# Mutations in a nanobody against a Salmonella CesD/SycD/LcrH chaperone

Target sequence: MINDDNAGLSGVDVDELIKAIHGGATLKTLNGISDEVMDELHNMAYAFYQNEKLDEAIALYRFLYIYDFYNAEYAMGIGAILQLKKQYDKAIDFYALAYALSRHDYRPMFYAGECNLMLGKLIQAKECFKIVKEESDEKSLTDKAEIYLNVINERCGDFKSDEEMKNVHGNE

Starting nanobody (VHH): QVQLVESGGGLVQAGGSLRLSCAASGSISSMAVMGWYRQAPGKQRELVAAITSHGITKYADSVKGRFTLSRDNAKNTVYLQMNSLKPEDTAVYYCNVQFSSSYWGQGTQVTVSS

Co-folded model of the target and the binder:
């Protein structure tokens, strides 16, 4: 009889790995993680995020972020969780990093715009949404960015340029 | 317009150290990620290290523990301290500032002799 441990080894390993990470296991004790296990960890991190278990989610996303240098989705996940925690300055840093690591993904720029707006940094928010509107091929995202730009422009009134806006609000 | 002034490259023996610096002129967004890329002969340009305005860093696996990137926001300057250099680190190193556009330095040669 084939042992169920062999048939579900990756699943059992993932559950024990999640428990270890939540218990404070470091990268030194968790070497040799396969791509399949990384994908399962990511699925679980996203599930924690969707269920608003933010401390559990961010612990997994931070582990993933450290382990896989080039995956912009992990930096994006950290940013999203920090945004929900209303830590907008920190969220913007991770969104900036996600944007720098990705190609043709304007989602982090859009979310950074939302965070800047929540911080009252209207010049910076406008910069973010303009980039999304002008550069992204994703119509749903550019439509949302345009809505934000229209709202910002209505509230700022008669400013004729970004330079006039900077003079009123100053540089960041 | 952002202009980048690089310094600190050169020839060094294996195991040695170099410190690269890059000063950006002009106004830089708080969203700008600053860092260093490198390109060895016959290879593609690769990210070495990047740093956000609040000090969040990302390092290539090949340089972790040996290279340290720091940022002085008041001077819009980044510093790459490169320790325990290996011949495999030989490349042209490019300063990069990325936000709405990507700005590049002209590059500085780092040569690590065995």
């Amino acid at each position: 009889m084939i042992n169920d441990d062999n048939a579900g080894l990756s699943g059992v390993d993932v559950d024990e790995l999640i428990k270890a990470i939540h218990g404070g296991a470091t990268l030194k004790t968790l070497n040799g993680i396969s791509d399949e296990v990384m994908d399962e960890l990511h699925n679980m991190a996203y599930a924690f995020y969707q269920n608003e278990k933010l401390d559990e989610a961010i612990a997994l996303y931070r582990f993933l972020y450290i382990y896989d240098f080039y995956n912009a989705e992990y930096a994006m996940g950290i940013g999203a969780i920090l945004q929900l925690k209303k830590q907008y300055d920190k969220a913007i840093d991770f969104y900036a990093l996600a944007y720098a690591l990705s190609r043709h993904d304007y989602r982090p720029m859009f979310y950074a715009g939302e965070c800047n707006l929540m911080l009252g940094k209207l010049i910076q928010a406008k910069e973010c949404f303009k980039i999304v509107k002008e550069e992204s091929d994703e119509k749903s995202l550019t439509d949302k960015a345009e809505i934000y730009l229209n709202v910002i422009n209505e509230r700022c009134g008669d400013f004729k340029s970004d330079e006039e806006m900077k003079n009123v609000h100053g540089n960041e | 317009q952002v202009q980048l002034v690089e310094s600190g490259g050169g020839l060094v023996q294996a195991g040695g150290s170099l410190r690269l610096s890059c000063a950006a002129s002009g106004s830089i967004s708080s969203m700008a990620v600053m860092g260093w890329y490198r390109q060895a002969p016959g290879k593609q340009r690769e990210l070495v290290a990047a740093i956000t305005s609040h000090g969040i860093t990302k390092y290539a696996d090949s340089v972790k523990g040996r290279f340290t990137l720091s940022r002085d926001n008041a001077k819009n300057t980044v510093y790459l301290q490169m320790n325990s250099l290996k011949p495999e680190d030989t490349a042209v190193y490019y300063c990069n500032v990325q936000f709405s556009s990507s700005y590049w330095g002209q590059g500085t040669q780092v040569t690590v002799s065995s």

The target was a CesD/SycD/LcrH family type III secretion system chaperone from Salmonella enterica, and the site lay mostly on its helices. In the starting design, M31 of CDR1 rested on the target's hydrophobic I92, A96, M109 and A112. T52 and H54 of CDR2 hydrogen-bonded to target D93, while K58 reached the loop around target F69. F99 and S100 of CDR3 met target I131.

Every structure and effect described here came from computational prediction, not from measurement. Residues are numbered sequentially along each chain, without an antibody numbering scheme.

## S100G

S100G in CDR3 was predicted to be harmless, and the starting design remained the running best. Serine had rested against target I131, whereas glycine only grazed Y99, M109, I131 and E135. Binder M31 also lost target M109, and binder T52 its hydrogen bond to D93, so the contacts did not explain the unchanged ranking.

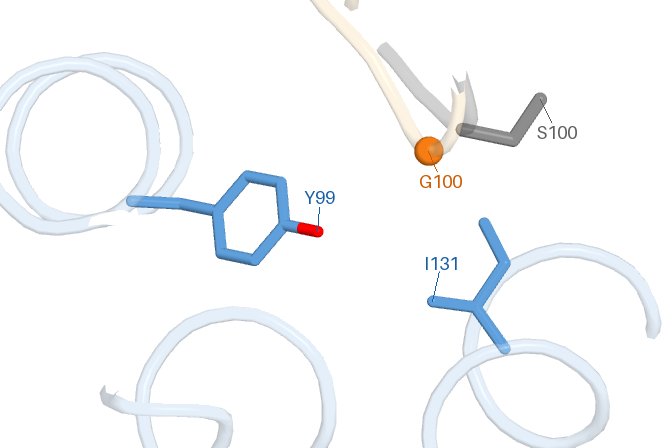
S100G is shown with the old side chain in gray, the new residue in orange, and target Y99 and I131 in blue. Throughout, dashed lines are the polar contacts of just the one model drawn; the discussion ignores those that don't recur across predictions.

## S102Q

The CDR3 mutation S102Q ranked better and became the running best. Serine had made no steady contact, and the longer glutamine only brushed target R103. Binder M31 meanwhile traded target M109 for C128. These small changes offered no clear reason for the gain.

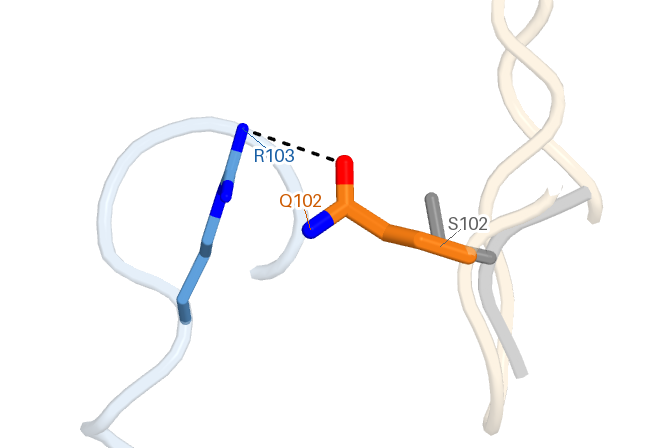
S102Q is shown with target R103.

## S30N and S100R

Together, S30N and S100R had a large positive predicted effect, and both were carried forward. In CDR1, where serine had lacked a steady partner, N30 hydrogen-bonded to target N116 and lay against Q124, with a backbone hydrogen bond there too. In CDR3, R100 kept the contact with target I131 and added a salt bridge to E135 and a backbone hydrogen bond to R103.

The pose also shifted. Binder M31 gained target Y95 and M109 in place of C128, and binder T52 gained L97. Binder V33 left target A100, and binder T57 lost its backbone bond to Y65. Both longer side chains plausibly reached polar partners beyond serine's range, but this candidate could not divide the credit.

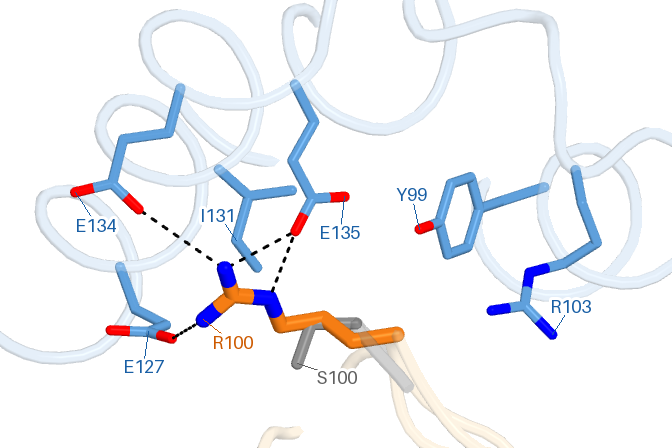
S100R is shown with target Y99, R103, E127, I131, E134 and E135.

## Q98S

Q98S in CDR3 underperformed in silico and was dropped. Glutamine had lain against target A100 and hydrogen-bonded to its backbone. The shorter serine bonded to target R103 instead, as did the backbone of binder F99. In this background, the new bonds apparently did not repay the loss at A100.

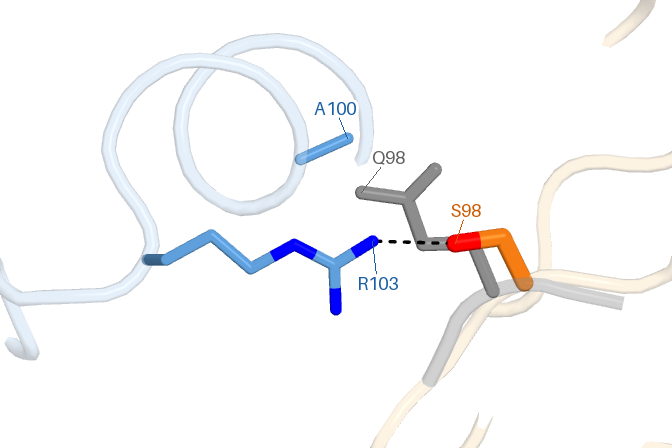
Q98S is shown with target A100 and R103.

## S29E and R100M

The candidate with S29E and R100M ranked far worse and was not kept. Binder S29 had skimmed target Q124, and R100 had paired with E135, but the mutant could not be placed reliably. Methionine cannot form a salt bridge, and a glutamate in CDR1 might be repelled by target E127, though both explanations remained conjecture.

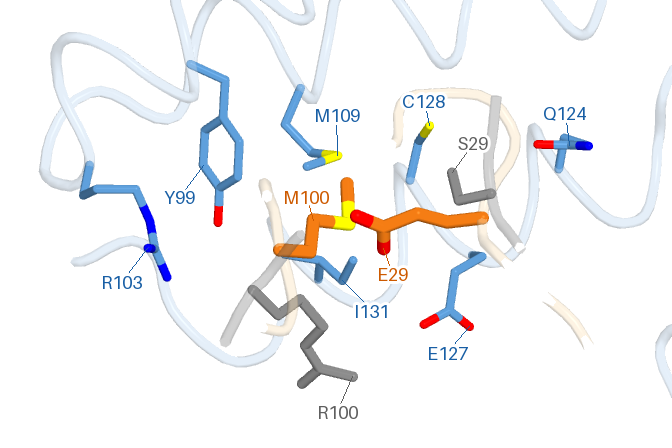
S29E and R100M are laid onto the earlier design's pose, with target Y99, R103, M109, Q124, E127, C128 and I131.

## T52V and S53R

T52V and S53R in CDR2 were predicted to be very harmful, and the running best stood. Valine resembles threonine in shape but has no hydroxyl: it still touched target D93, but lost the hydrogen bond and the contact with L97. R53 lost serine's backbone bond to D93, and binder H54 lost its bond to the backbone of target D89. A thinner polar network was a likely cause, although neither mutation was isolated.

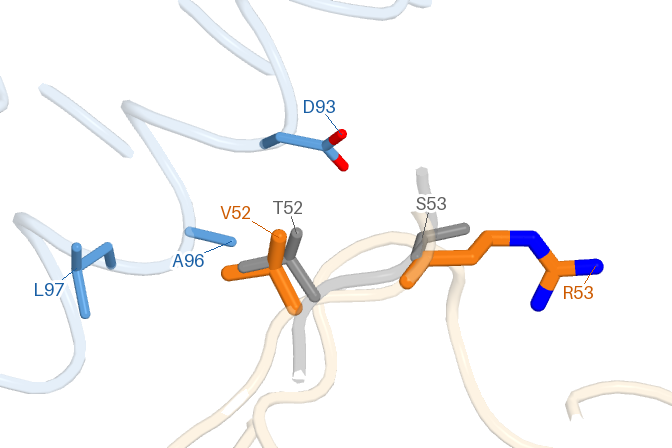
T52V and S53R are shown with target D93, A96 and L97.

## R100N

The predicted effect of R100N was negative, so arginine stayed. Asparagine still met target I131 and hydrogen-bonded to Y99 and E135, but the salt bridge and the backbone bond to R103 were gone. This single mutation suggested that neutral hydrogen bonds were an incomplete substitute for a long, positive side chain beside E135.

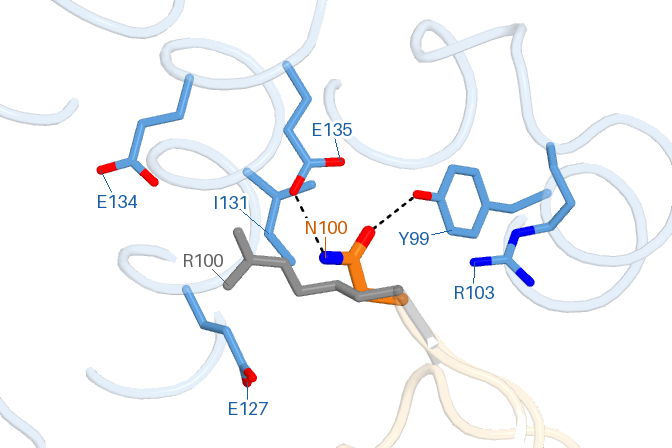
R100N is shown with target Y99, R103, E127, I131, E134 and E135.

## Q98W and R100D

Q98W with R100D underperformed by a wide margin in silico and was discarded. Tryptophan lay against target A100 and R103 without glutamine's hydrogen bond. Aspartate lost arginine's polar contacts and scarcely reached target I131. A negative charge near target E134 and E135 was probably unfavorable, though the bulky tryptophan may have contributed.

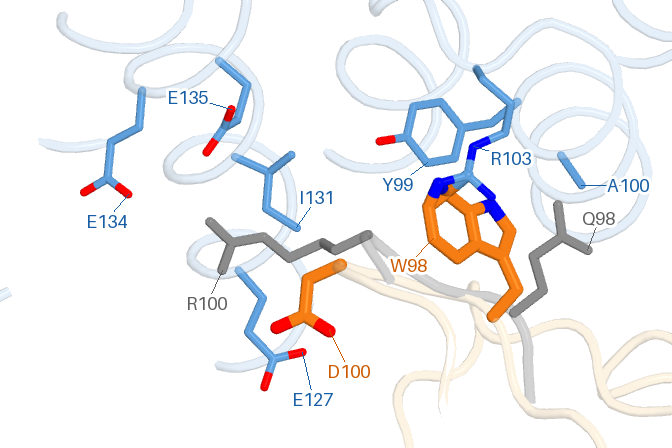
Q98W and R100D are shown with target Y99, A100, R103, E127, I131, E134 and E135.

## S101R

S101R in CDR3 ranked about the same and was not adopted. Serine had only brushed target R103, and arginine found no steady partner, consistent with a position at the margin of the interface.

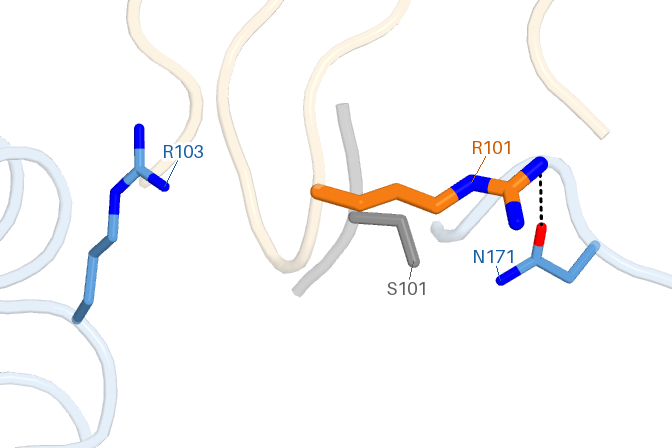
S101R is shown with target R103 and N171.

## S53Y

S53Y in CDR2 outperformed the running best in silico and replaced it. Serine had made a backbone hydrogen bond to target D93, whereas tyrosine only grazed that residue. The contacts did not account for the improvement.

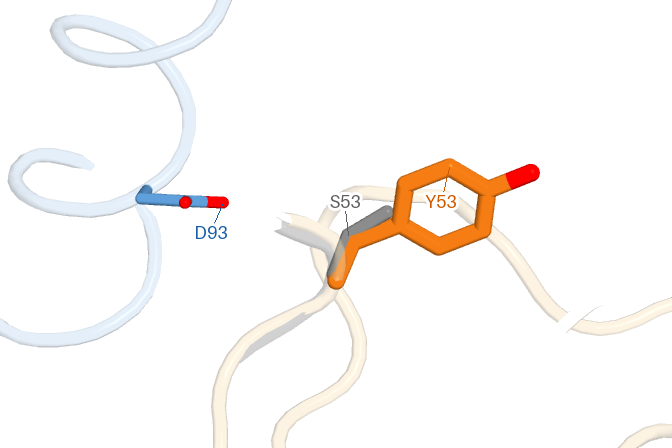
S53Y is shown with target D93.

## T52V and R100H

Combining T52V with R100H had a strongly negative predicted effect, and neither was kept. Valine preserved the packing against target D93 and L97 but not the hydrogen bond to D93. Histidine touched target I131 and hydrogen-bonded to E135, whereas arginine in the running best had formed salt bridges with both E134 and E135. Since packing survived at both positions, the lost polar interactions were the likelier cause.

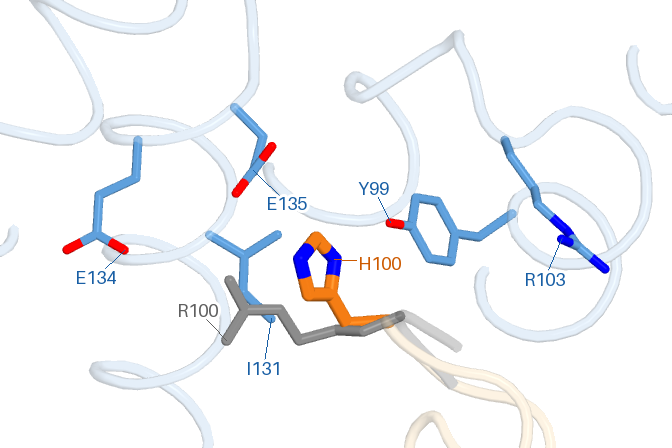
R100H is shown with target Y99, R103, I131, E134 and E135.

## S101R in the Y53 background

Tried with Y53 in place, S101R was again predicted to be harmless, leaving the running best unchanged. Neither serine nor arginine held a steady target contact. Positive charge in CDR3 seemed useful only where it met an acidic partner.

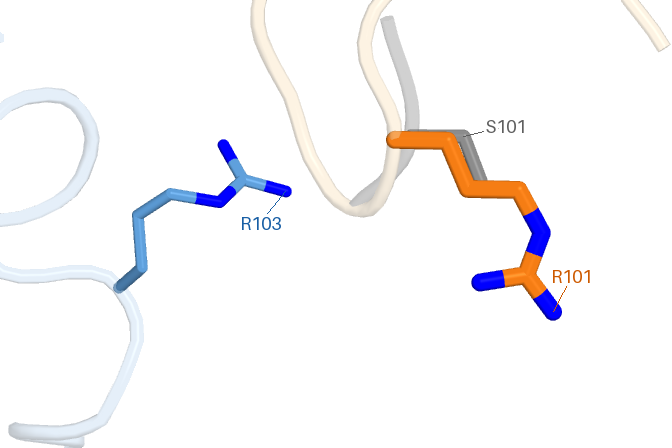
S101R is shown with target R103.

## S29G and T52I

S29G with T52I ranked far worse and was set aside. Binder S29 had lightly touched target Q124 and E127, and T52 had bonded to D93 and rested on L97. No dependable pose emerged for the mutant. Isoleucine lacks the hydroxyl and glycine may loosen CDR1, but neither explanation could be checked.

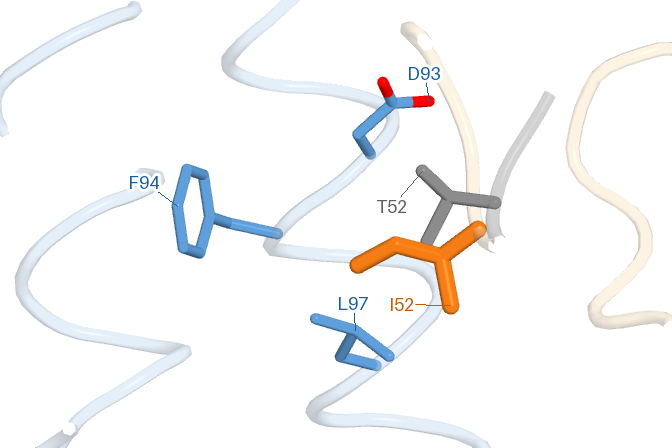
T52I is laid onto the earlier design's pose, with target D93, F94 and L97.

## N30I

On its own, N30I was predicted to be very harmful, so asparagine was retained. Isoleucine still lay against target Q124, but the hydrogen bonds to N116 and Q124 disappeared, and binder F99 lost contact with target E127. This part of the site appeared to need a polar amide more than hydrophobic bulk.

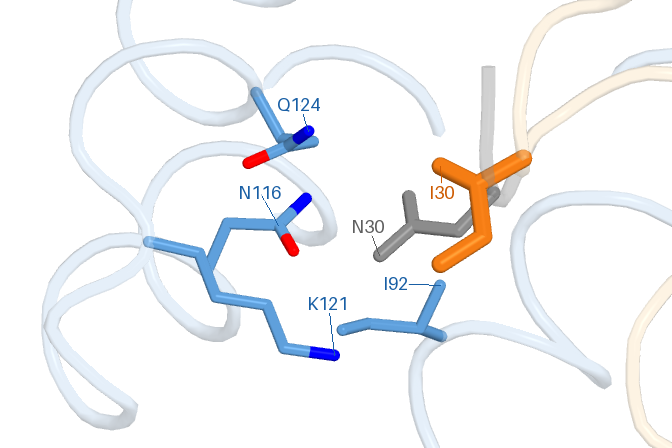
N30I is shown with target I92, N116, K121 and Q124.

## S29V and N30G

The CDR1 pair S29V and N30G greatly underperformed in silico and went no further. Neither new residue held a steady contact, so the bonds to target N116 and Q124 were lost again. Binder V33 gained target A100, but binder H54 lost a hydrogen bond to D89 and F99 lost E127. The result fitted an important role for N30 without isolating it.

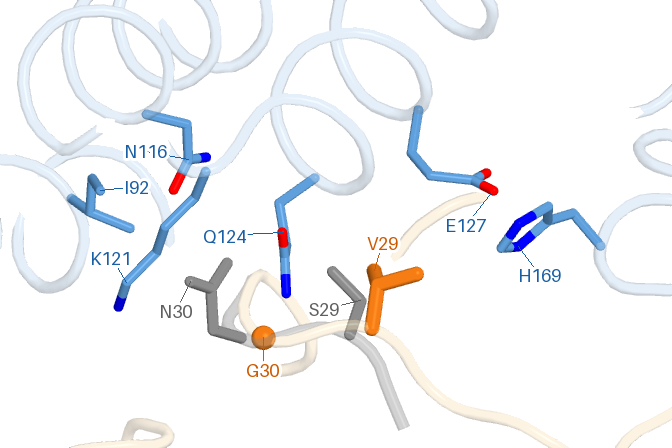
S29V and N30G are shown with target I92, N116, K121, Q124, E127 and H169.

## N30S and K58M

For N30S with K58M, the predicted effect was strongly negative, and both were rejected. Serine only skimmed target Q124 and made no bond to N116. In CDR2, methionine extended lysine's contact with target F69 to Y65 and L97, and framework L47 also met F69. Binder M31 lost target Y95, and binder H54 its bond to the D89 backbone. The added hydrophobic contact apparently could not offset losing N30, though the effect of K58M alone remained unknown.

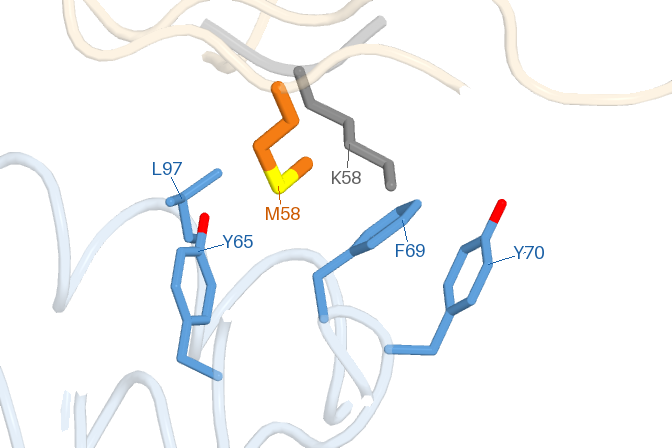
K58M is shown with target Y65, F69, Y70 and L97.

## I56T and Q98S

I56T with Q98S was predicted to be helpful and became the running best. In CDR2, threonine kept isoleucine's packing against target D93 and F94 and added a hydrogen bond to D93. S98 barely reached target A100. Binder S29 gained a hydrogen bond to target E127, and binder H54 a contact with I92.

Q98S alone had ranked worse, which made T56 the more plausible source of the gain. However, Q98 had since lost its bond to the A100 backbone, so replacing it may also have cost less here.

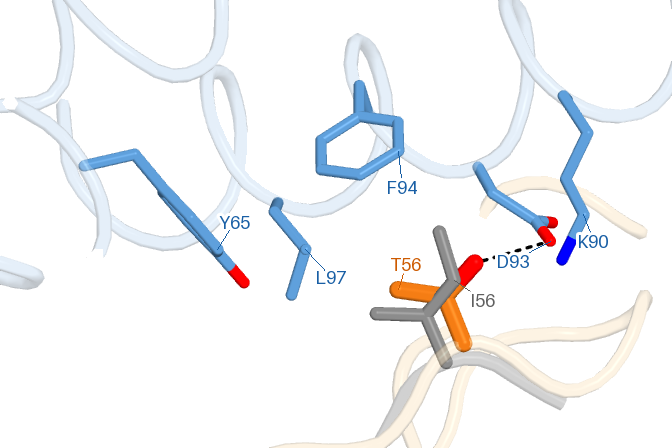
I56T is shown with target Y65, K90, D93, F94 and L97.

## The final design and what the target favors

The overall best design carried S30N, S53Y, I56T, Q98S, S100R and S102Q. It ranked far better than the start, and its interface was predicted with confidence.

Final sequence: QVQLVESGGGLVQAGGSLRLSCAASGSISNMAVMGWYRQAPGKQRELVAAITYHGTTKYADSVKGRFTLSRDNAKNTVYLQMNSLKPEDTAVYYCNVSFRSQYWGQGTQVTVSS

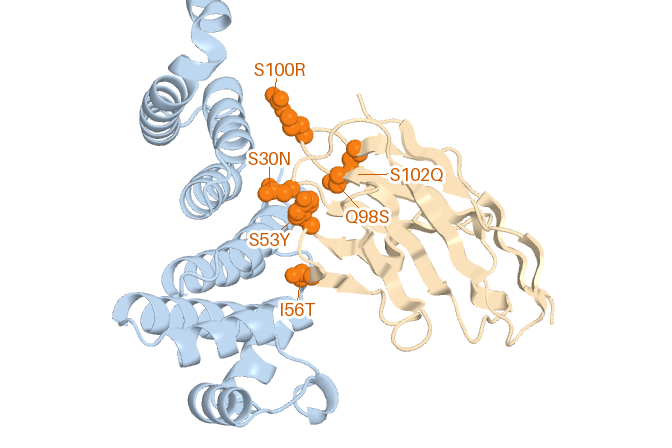
The final complex is shown with the target in pale blue, the binder in pale orange, and the side chains that differ from the start as orange spheres.

The predictions favored a hydrophobic center surrounded by specific polar contacts. Binder M31, V33 and F99 covered target Y95, A96, L97, M109, A112 and I131, although none of these binder residues was mutated. Around them, the best-supported choices were asparagine at binder position 30, facing target N116 and Q124, and arginine at 100, lying on I131 and pairing with E135. Target D93 appeared to favor hydrogen-bond donors, supplied by binder T52, H54 and T56. Binder Y53 and Q102 ranked better for unclear reasons, and position 101 tolerated arginine without benefit.

The predictions argued against replacing N30 or putting a neutral or acidic residue at 100. They also disfavored removing the hydroxyl at 52, although that was only tested alongside other mutations.